Interviewer: The target is cytochrome c from Pseudomonadota: MALGALAAQALSSQAHADPAAGRKLVEEVCQQCHGLDGLALEADAPNLAGQNRSYLARQLWAFRAGERQDPKMSPSAVGLSDQDIIDVAEWYSSIDIAVKSPQ

The starting nanobody, numbered sequentially along the chain, is: QVQLVETGGGLVQPGGSLRLSCTASGFTSNYKLKTWYRQAPGKQRELVAVIIGSRGSTNYTDSVRGRFTISRDNTKNMVYLQMNSLKPEDTAVYYCNVGSSDSWGQGTQVTVSS

Backbone model:
Amino acid sequence: MALGALAAQALSSQAHADPAAGRKLVEEVCQQCHGLDGLALEADAPNLAGQNRSYLARQLWAFRAGERQDPKMSPSAVGLSDQDIIDVAEWYSSIDIAVKSPQ
Amino acid sequence: QVQLVETGGGLVQPGGSLRLSCTASGFTSNYKLKTWYRQAPGKQRELVAVIIGSRGSTNYTDSVRGRFTISRDNTKNMVYLQMNSLKPEDTAVYYCNVGSSDSWGQGTQVTVSS
């Protein structure tokens, strides 16, 4: 039955990212490992600065659902609401990066 | 360094209640992920409950949902776990944690036995 899926898509399409709320949550929960600026502070944490918004959100949903598991990210994600995920993904994806080739 | 002290465990009959407390010292108040874990003999430590962010969103493992309630007092660096309708399968040592810290306290034993 597709009725629940249609309702979820309609609610999702009305969600609006709030970068200020995202920043606050990043400061409280994420920056210890990933940095406020998305430059990782832990060797086993990835940089997040400028990563694609939909990729970040999908990974957080996957951690929360238990589809992707990690001893550090799984407990961090399971308490996040859909709005929290949208807001954090907006914060990190909105960071401007400049790329310099290795040579 | 973070130091964690869990208290409030004990022996109770099935259907009983206990309230666990956790004090954290050396912890800055800005970090707002707090968790309870438990470990039964011969089993891996498992996540029980989380409370996250300034607004205090919570989540629970399925086996305790509706029976356990995590709460906190950020001004006192306290974390609590109210455990109602206890079952023998809840028997374990309970640990609190502040995020993904590698620091662990001694835990507090909860034994549910008829």
């Amino acid at each position: 039955m597709a009725l629940g899926a249609l309702a979820a898509q309609a609610l999702s399409s009305q969600a609006h990212a709030d970068p200020a709320a995202g920043r606050k949550l990043v400061e409280e929960v994420c920056q210890q490992c990933h940095g406020l600026d998305g430059l990782a502070l832990e060797a086993d944490a990835p940089n997040l600065a400028g990563q694609n918004r939909s990729y970040l959100a999908r990974q957080l949903w996957a951690f929360r659902a238990g589809e992707r598991q990690d001893p550090k990210m799984s407990p961090s994600a399971v308490g996040l609401s859909d709005q929290d995920i949208i807001d954090v993904a907006e914060w990190y994806s909105s960071i401007d990066i400049a790329v310099k080739s290795p040579q | 360094q973070v130091q964690l002290v869990e208290t409030g465990g004990g022996l109770v009959q099935p259907g009983g209640s206990l309230r666990l407390s956790c004090t954290a010292s050396g912890f800055t108040s800005n970090y707002k992920l707090k968790t309870w874990y438990r470990q039964a003999p011969g089993k891996q430590r498992e996540l029980v409950a989380v409370i996250i962010g300034s607004r205090g969103s919570t989540n629970y493992t399925d086996s305790v949902r509706g029976r356990f309630t995590i709460s906190r007092d950020n001004t006192k660096n306290m974390v609590y776990l109210q455990m109602n309708s206890l079952k023998p399968e809840d028997t374990a040592v309970y640990y609190c944690n502040v995020g993904s810290s590698d620091s662990w306290g001694q835990g507090t034993q909860v034994t549910v036995s008829s």

Designer: The structures are all computed, so every effect on binding is a prediction and not a measurement.

Interviewer: Is R55H/S57N predicted to leave binding intact?

Designer: No, it impairs it. In the binder's CDR2, R55 forms a salt bridge with target D84, while S57 grazes G79 and D84. The variant has no reliable pose. Shorter, mostly neutral histidine probably cannot replace that charge pairing, though either mutation could contribute.

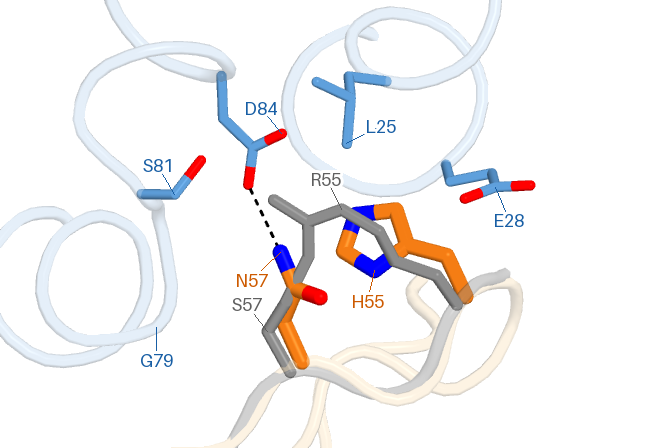
R55H/S57N near target E28, G79 and D84, with old side chains gray, new ones orange and target residues blue. These views use one predicted model apiece and draw its polar contacts as dashes; the text counts only contacts that most of the models share.

Interviewer: Is G53E predicted to be better, worse or the same as the starting design?

Designer: About the same. G53 in CDR2 brushes target L25, E28 and V29, whereas the glutamate finds no lasting partner. Binder S54 loses its backbone hydrogen bond to target E28, apparently at little cost. The starting design stays the reference.

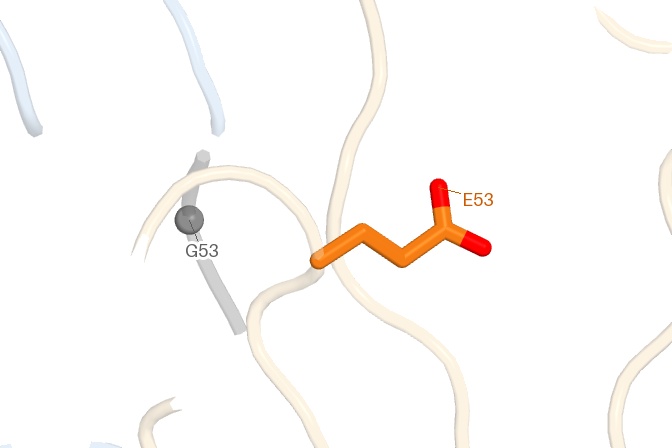
G53E, with the old binder overlaid on the new pose and no target residue near enough to draw.

Interviewer: What is the expected impact of I52R on binding strength?

Designer: It falls sharply. I52 in CDR2 nestles against target V29, S76, G79 and L80, and with arginine the models settle on no convincing pose. That largely nonpolar patch is likely a poor home for a long, charged side chain.

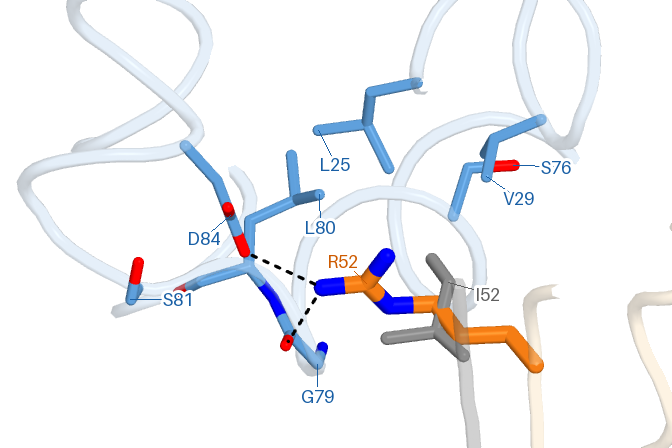
I52R beside target V29, S76, G79 and L80.

Interviewer: Is S100K/S101G a predicted upgrade or downgrade?

Designer: An upgrade, and the new reference. In CDR3, S100 rests against target K72. The lysine instead lies along target Q32 and C33 and forms a salt bridge with E42, while binder S29 gains a hydrogen bond to Q32. Position 101 makes no lasting contact either way. The charge pair may help, but glycine could also change how the loop bends.

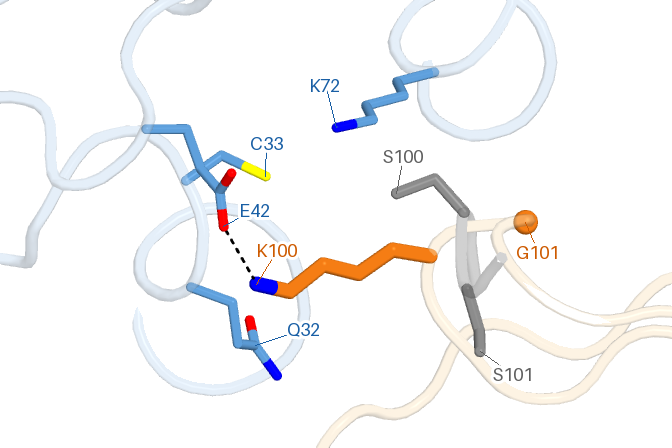
S100K/S101G with target Q32, C33, E42 and K72.

Interviewer: Quick check on the prediction for Y31L/S57G: gain, loss or wash?

Designer: Loss. Leucine at CDR1 position 31 meets target V29 and Q32 just as tyrosine does. Glycine at 57 still skims target G79 but no longer D84, and binder L33 loses its packing against target P75. Looser packing may be responsible, but neither mutation can be singled out.

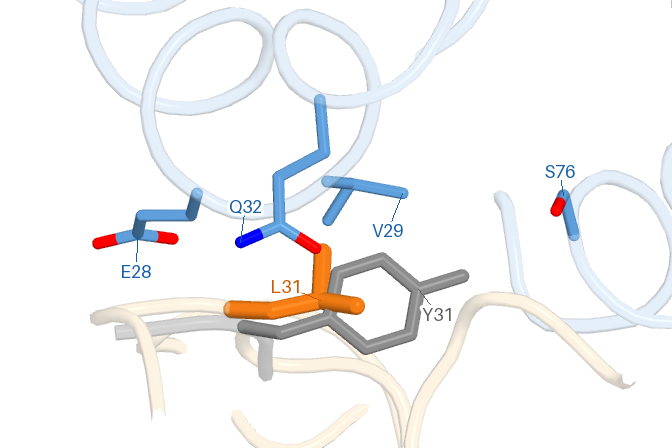
Y31L near target E28, V29 and Q32.

Interviewer: Does S57R leave modelled binding intact?

Designer: Yes, essentially untouched. Unlike serine, arginine lies against target E28 and forms a salt bridge with D84. The pose shifts, however. Binder Y31 trades target V29 for E42, binder K32 moves its backbone hydrogen bond from target E28 to Q32, and binder S29 loses its bond to Q32. Gains and losses seem to cancel, and the reference stands.

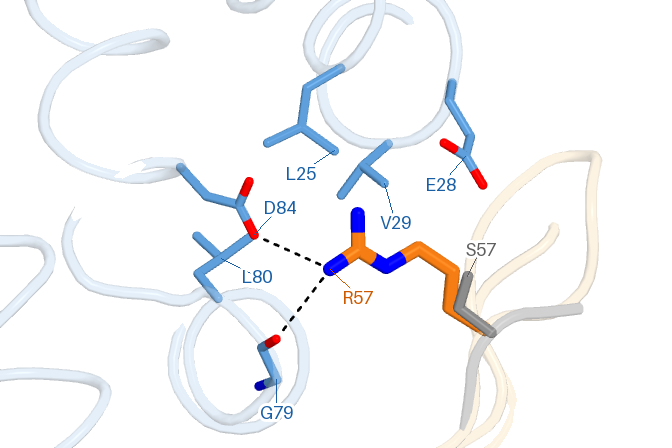
S57R near target E28, G79 and D84, with the old binder overlaid on the new pose.

Interviewer: Does N59Y come out better, worse or the same in the predictions?

Designer: Better, so it joins the reference. N59 in CDR2 hydrogen-bonds to the backbone of target V78. Tyrosine gives up that bond and packs against the valine. Covering a hydrophobic side chain with a broad ring appears to be worth more than the polar contact.

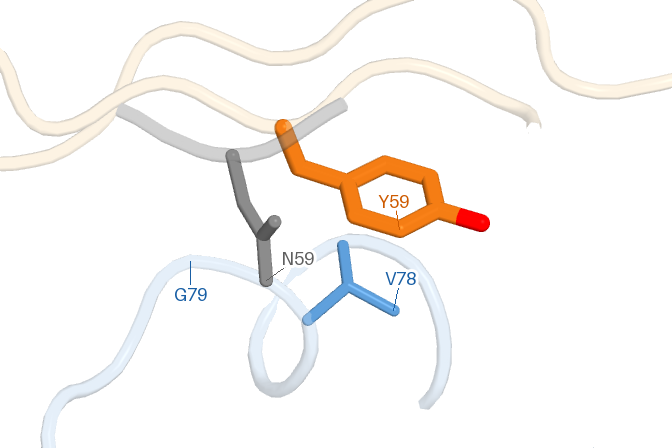
N59Y beside target V78 and G79.

Interviewer: How does S54L/Y59L affect predicted binding strength?

Designer: It drops steeply, leaving no dependable pose. S54 in CDR2 hydrogen-bonds to target E28 through both backbone and side chain, and leucine has no hydroxyl to offer. The variant also removes the ring covering target V78, so it may weaken two anchors together.

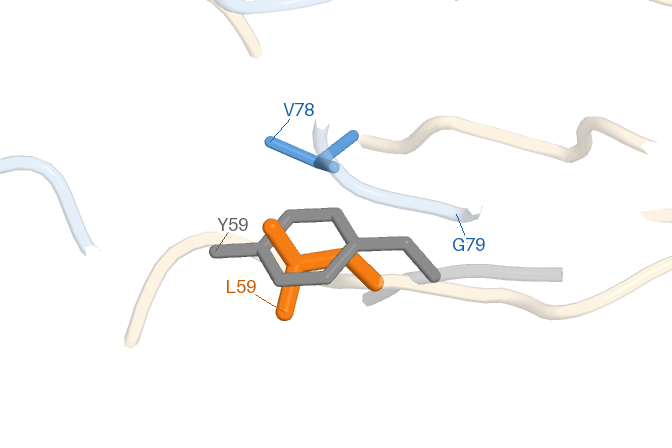
Y59L beside target V78 and G79.

Interviewer: Do the models make S54W an upgrade or a downgrade?

Designer: A downgrade. Tryptophan keeps the backbone hydrogen bond to target E28 and leans against K24 and E28, but the serine's side-chain bond is gone. The added surface does not compensate, which suggests that a small polar residue suits this spot.

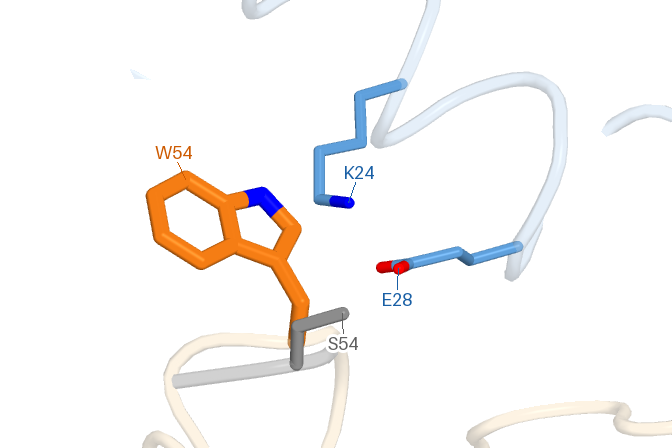
S54W with target K24 and E28.

Interviewer: And S29G/Y31V: predicted gain, loss or wash?

Designer: Loss. Binder position 29, in CDR1, has no persistent contact here before or after. Y31 lies against target V29 and Q32, whereas the shorter valine only grazes E28 and Q32. Binder K100 gains packing against target E42, but binder D102 also approaches that like charge. Lost packing and repulsion are both plausible causes.

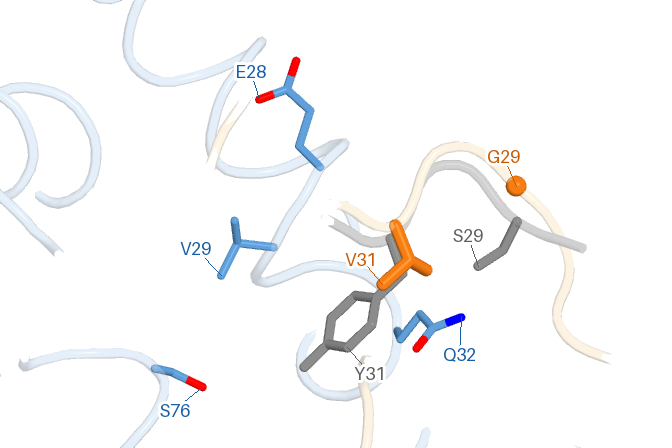
S29G/Y31V near target E28, V29 and Q32.

Interviewer: Is binding expected to survive Y31F/V50G?

Designer: No, it suffers badly, and no credible pose emerges. Phenylalanine retains the ring that meets target V29 and Q32, dropping only the hydroxyl. Glycine removes the whole CDR2 side chain that sits against target V78. I suspect the resulting gap, though this pair cannot establish that.

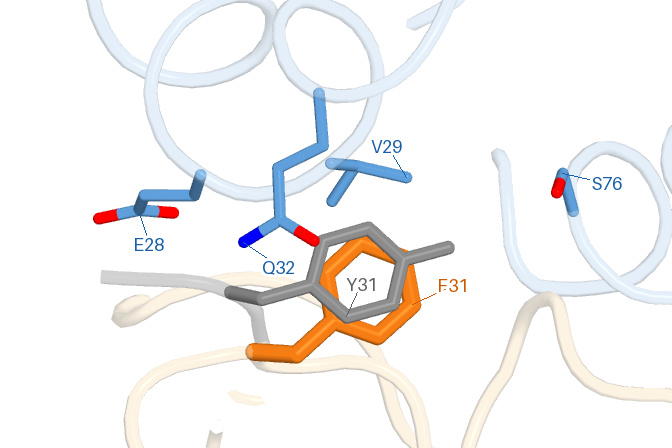
Y31F near target E28, V29 and Q32.

Interviewer: Is R55Y computed to be better, worse or the same as the reference?

Designer: Worse. The salt bridge to target D84 disappears, and tyrosine finds no stable contact in its place. This mutation stands alone, so it supports the idea that a positive charge reaching D84 is useful.

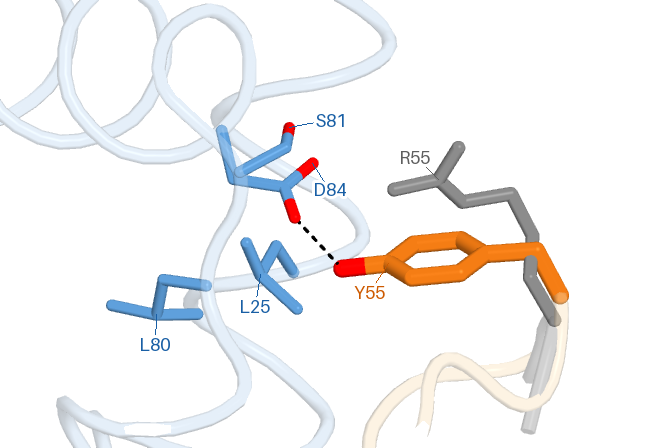
R55Y near target L25, L80 and D84.

Interviewer: What should S57R/K100L do to binding strength?

Designer: It is predicted to increase it, and both mutations enter the reference. Where serine only brushes target G79, R57 lies against L25 and E28, hydrogen-bonds to the G79 backbone and forms a salt bridge with D84. L100 gives up the lysine's contacts with target Q32 and E42 and just reaches K72.

The pose shifts too. Binder N30 gains a backbone hydrogen bond to target Q32, Y31 leaves target V29 to pack and hydrogen-bond with E42, and binder K32 lets go of target E28. S57R alone made little difference before Y59 arrived, so its value may depend on the residues at 59 and 100.

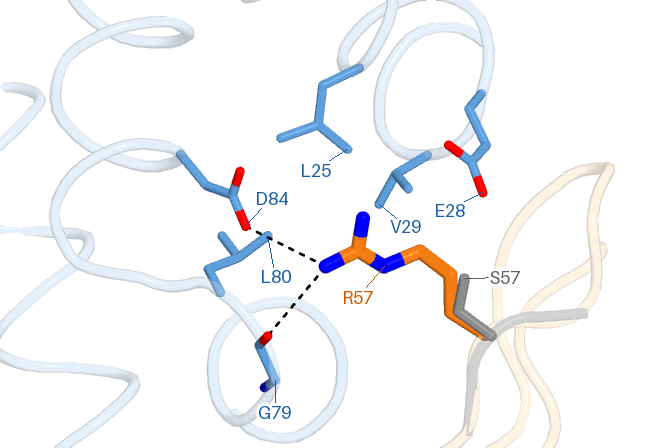
S57R with target L25, E28, G79 and D84, the old binder overlaid on the new pose.

Interviewer: Is Y31R/S54W an expected upgrade or downgrade?

Designer: A large downgrade. Arginine loses Y31's packing and hydrogen bond with target E42, despite its complementary charge, and merely skims Q32. Tryptophan rests on target E28 without S54's backbone-to-backbone bond, and binder R57 loses its bond to target G79. Bulk at 54 may unseat CDR2, though both mutations remove contacts.

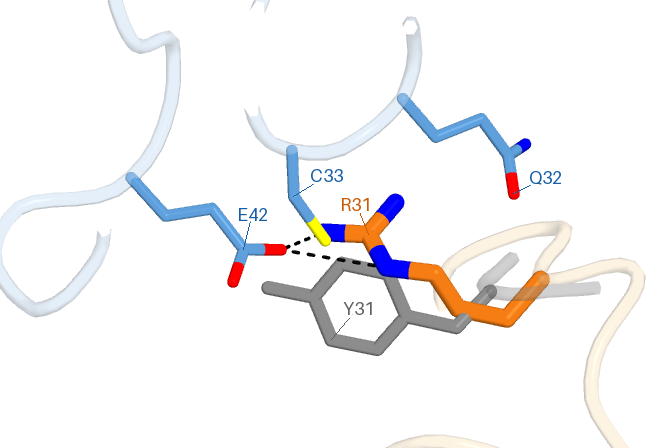
Y31R near target Q32, C33 and E42.

Interviewer: Gain, loss or wash for G101Q/D102N in the models?

Designer: A heavy loss. In CDR3, G101 lightly touches target P71 and K72, and glutamine grazes only K72. D102 sits against P71, a contact asparagine loses. The pose shifts, returning binder Y31 to target V29 and binder K32 to target E28, at the expense of Y31's hold on E42 and N30's bond to Q32. The loop may need glycine's flexibility, the negative charge or both.

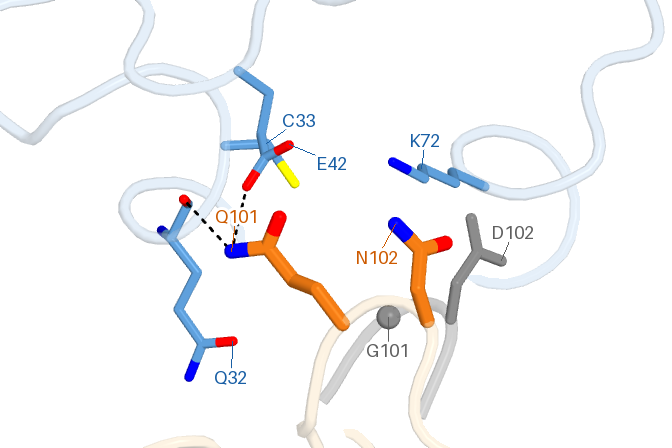
G101Q/D102N near target Q32, E42 and K72, with the old binder overlaid on the new pose.

Interviewer: Does L33Q/S54K preserve predicted binding?

Designer: No, it impairs it greatly. L33 in CDR1 packs against target K72 and P75. Glutamine keeps P75 and adds hydrogen bonds to S76 and the K72 backbone. Lysine at 54, however, only brushes target E27, E28 and Q31, losing serine's backbone bond to E28, and binder R57 loses its bond to target G79. The new bonds may not repay the cost of burying a polar group and disturbing CDR2.

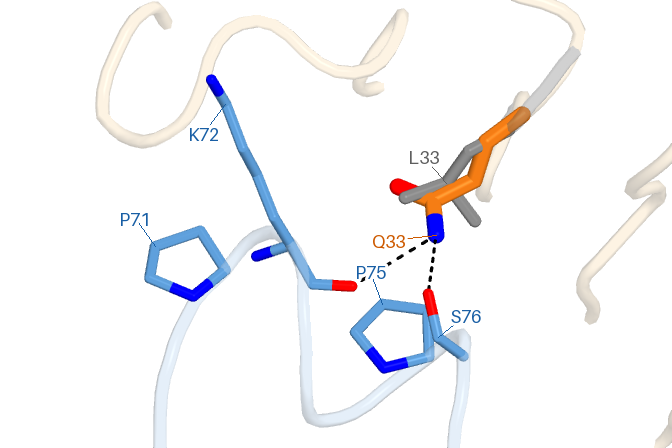
L33Q with target K72, P75 and S76.

Interviewer: Is G53K/G101Q predicted to be better, worse or the same?

Designer: Far worse, with no trustworthy pose. Both binder glycines lie close to the target, G53 by E28 and V29, and G101 by P71 and K72. G101Q has now appeared in two poor variants, while position 53 tolerated glutamate earlier. That casts suspicion on the glutamine without clearing the lysine.

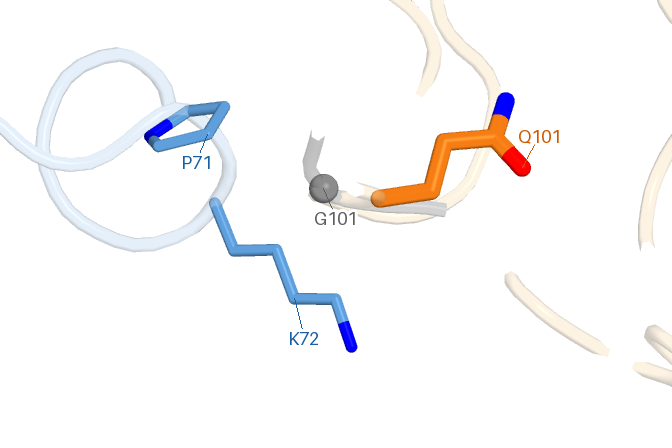
G101Q near target P71 and K72, with the variant overlaid on the reference pose.

Interviewer: What is the computed effect of R55F/R57L on binding strength?

Designer: A large decrease. R55 now lies against target E28, near the like charge of K24, and phenylalanine keeps that packing without the repulsion. Binder S54 still bonds to E28, though no longer backbone to backbone. Leucine loses all of R57's contacts with target L25, E28, G79 and D84, which seems the likelier cause.

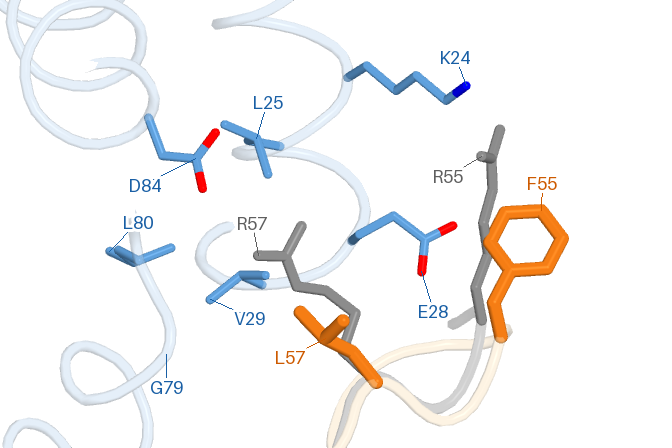
R55F/R57L near target K24, L25, E28, G79 and D84.

Interviewer: Is L100G/D102E a modelled upgrade or downgrade?

Designer: An upgrade, and it becomes the reference. L100 only skims target K72, and glycine lightly touches P71 and K72. Glutamate loses D102's packing against P71, and binder Y31 loses its contacts with target Q32 and E42. The contacts do not explain the gain, although a more flexible CDR3 might sit more comfortably.

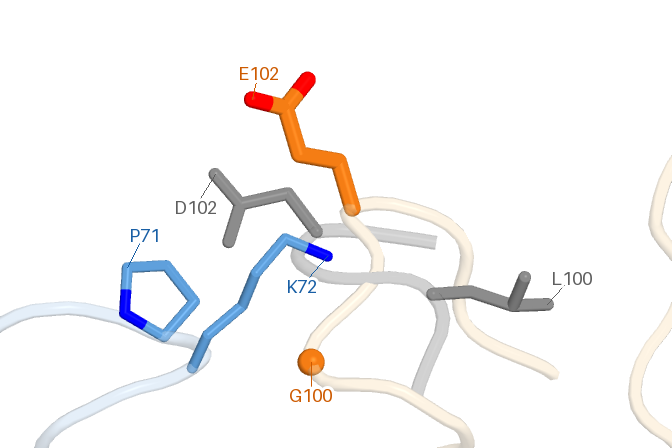
L100G/D102E near target P71 and K72, with the old binder overlaid on the new pose.

Interviewer: Which design comes out best overall?

Designer: That one, which carries S57R/N59Y/S100G/S101G/D102E. It has a confidently modelled interface and is predicted to bind far better than the start: QVQLVETGGGLVQPGGSLRLSCTASGFTSNYKLKTWYRQAPGKQRELVAVIIGSRGRTYYTDSVRGRFTISRDNTKNMVYLQMNSLKPEDTAVYYCNVGGGESWGQGTQVTVSS

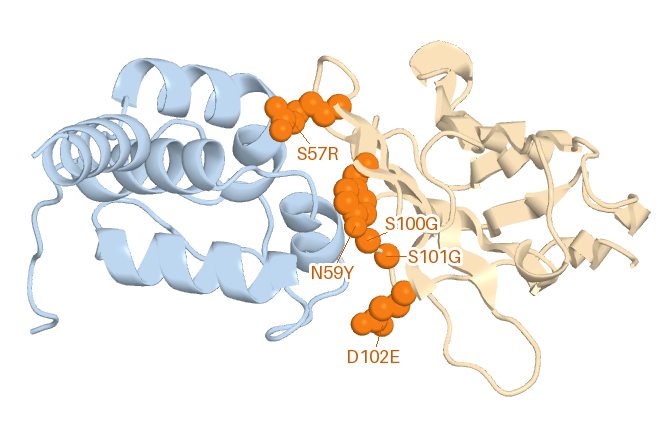
The final complex, with the target pale blue, the binder pale orange and side chains that differ from the start as orange spheres.

Interviewer: What does this target want from a binder?

Designer: The predictions favor nonpolar cover for its helical surface. Binder I52 meets target V29 and S76, binder L33, T35 and V50 gather around target P75, and framework L47 joins Y59 against target V78. The clearest single-mutation evidence is for tyrosine at 59 and against arginine at 52.

They also favor an arginine reaching target D84, first from binder position 55 and finally from 57, which also hydrogen-bonds to the G79 backbone. Small S54 suits target E28, and every larger replacement tried belongs to a weaker variant.

Backbone hydrogen bonds complete the interface, from binder N30 and K32 to target Q32 and from binder G99 to target K72. The best design has glycines at 100 and 101 and an acid at 102, though their separate contributions are unresolved. The models argue against charge in the nonpolar patch, bulk at 54 and leaving D84 unpaired, and extra contacts alone do not ensure stronger predicted binding.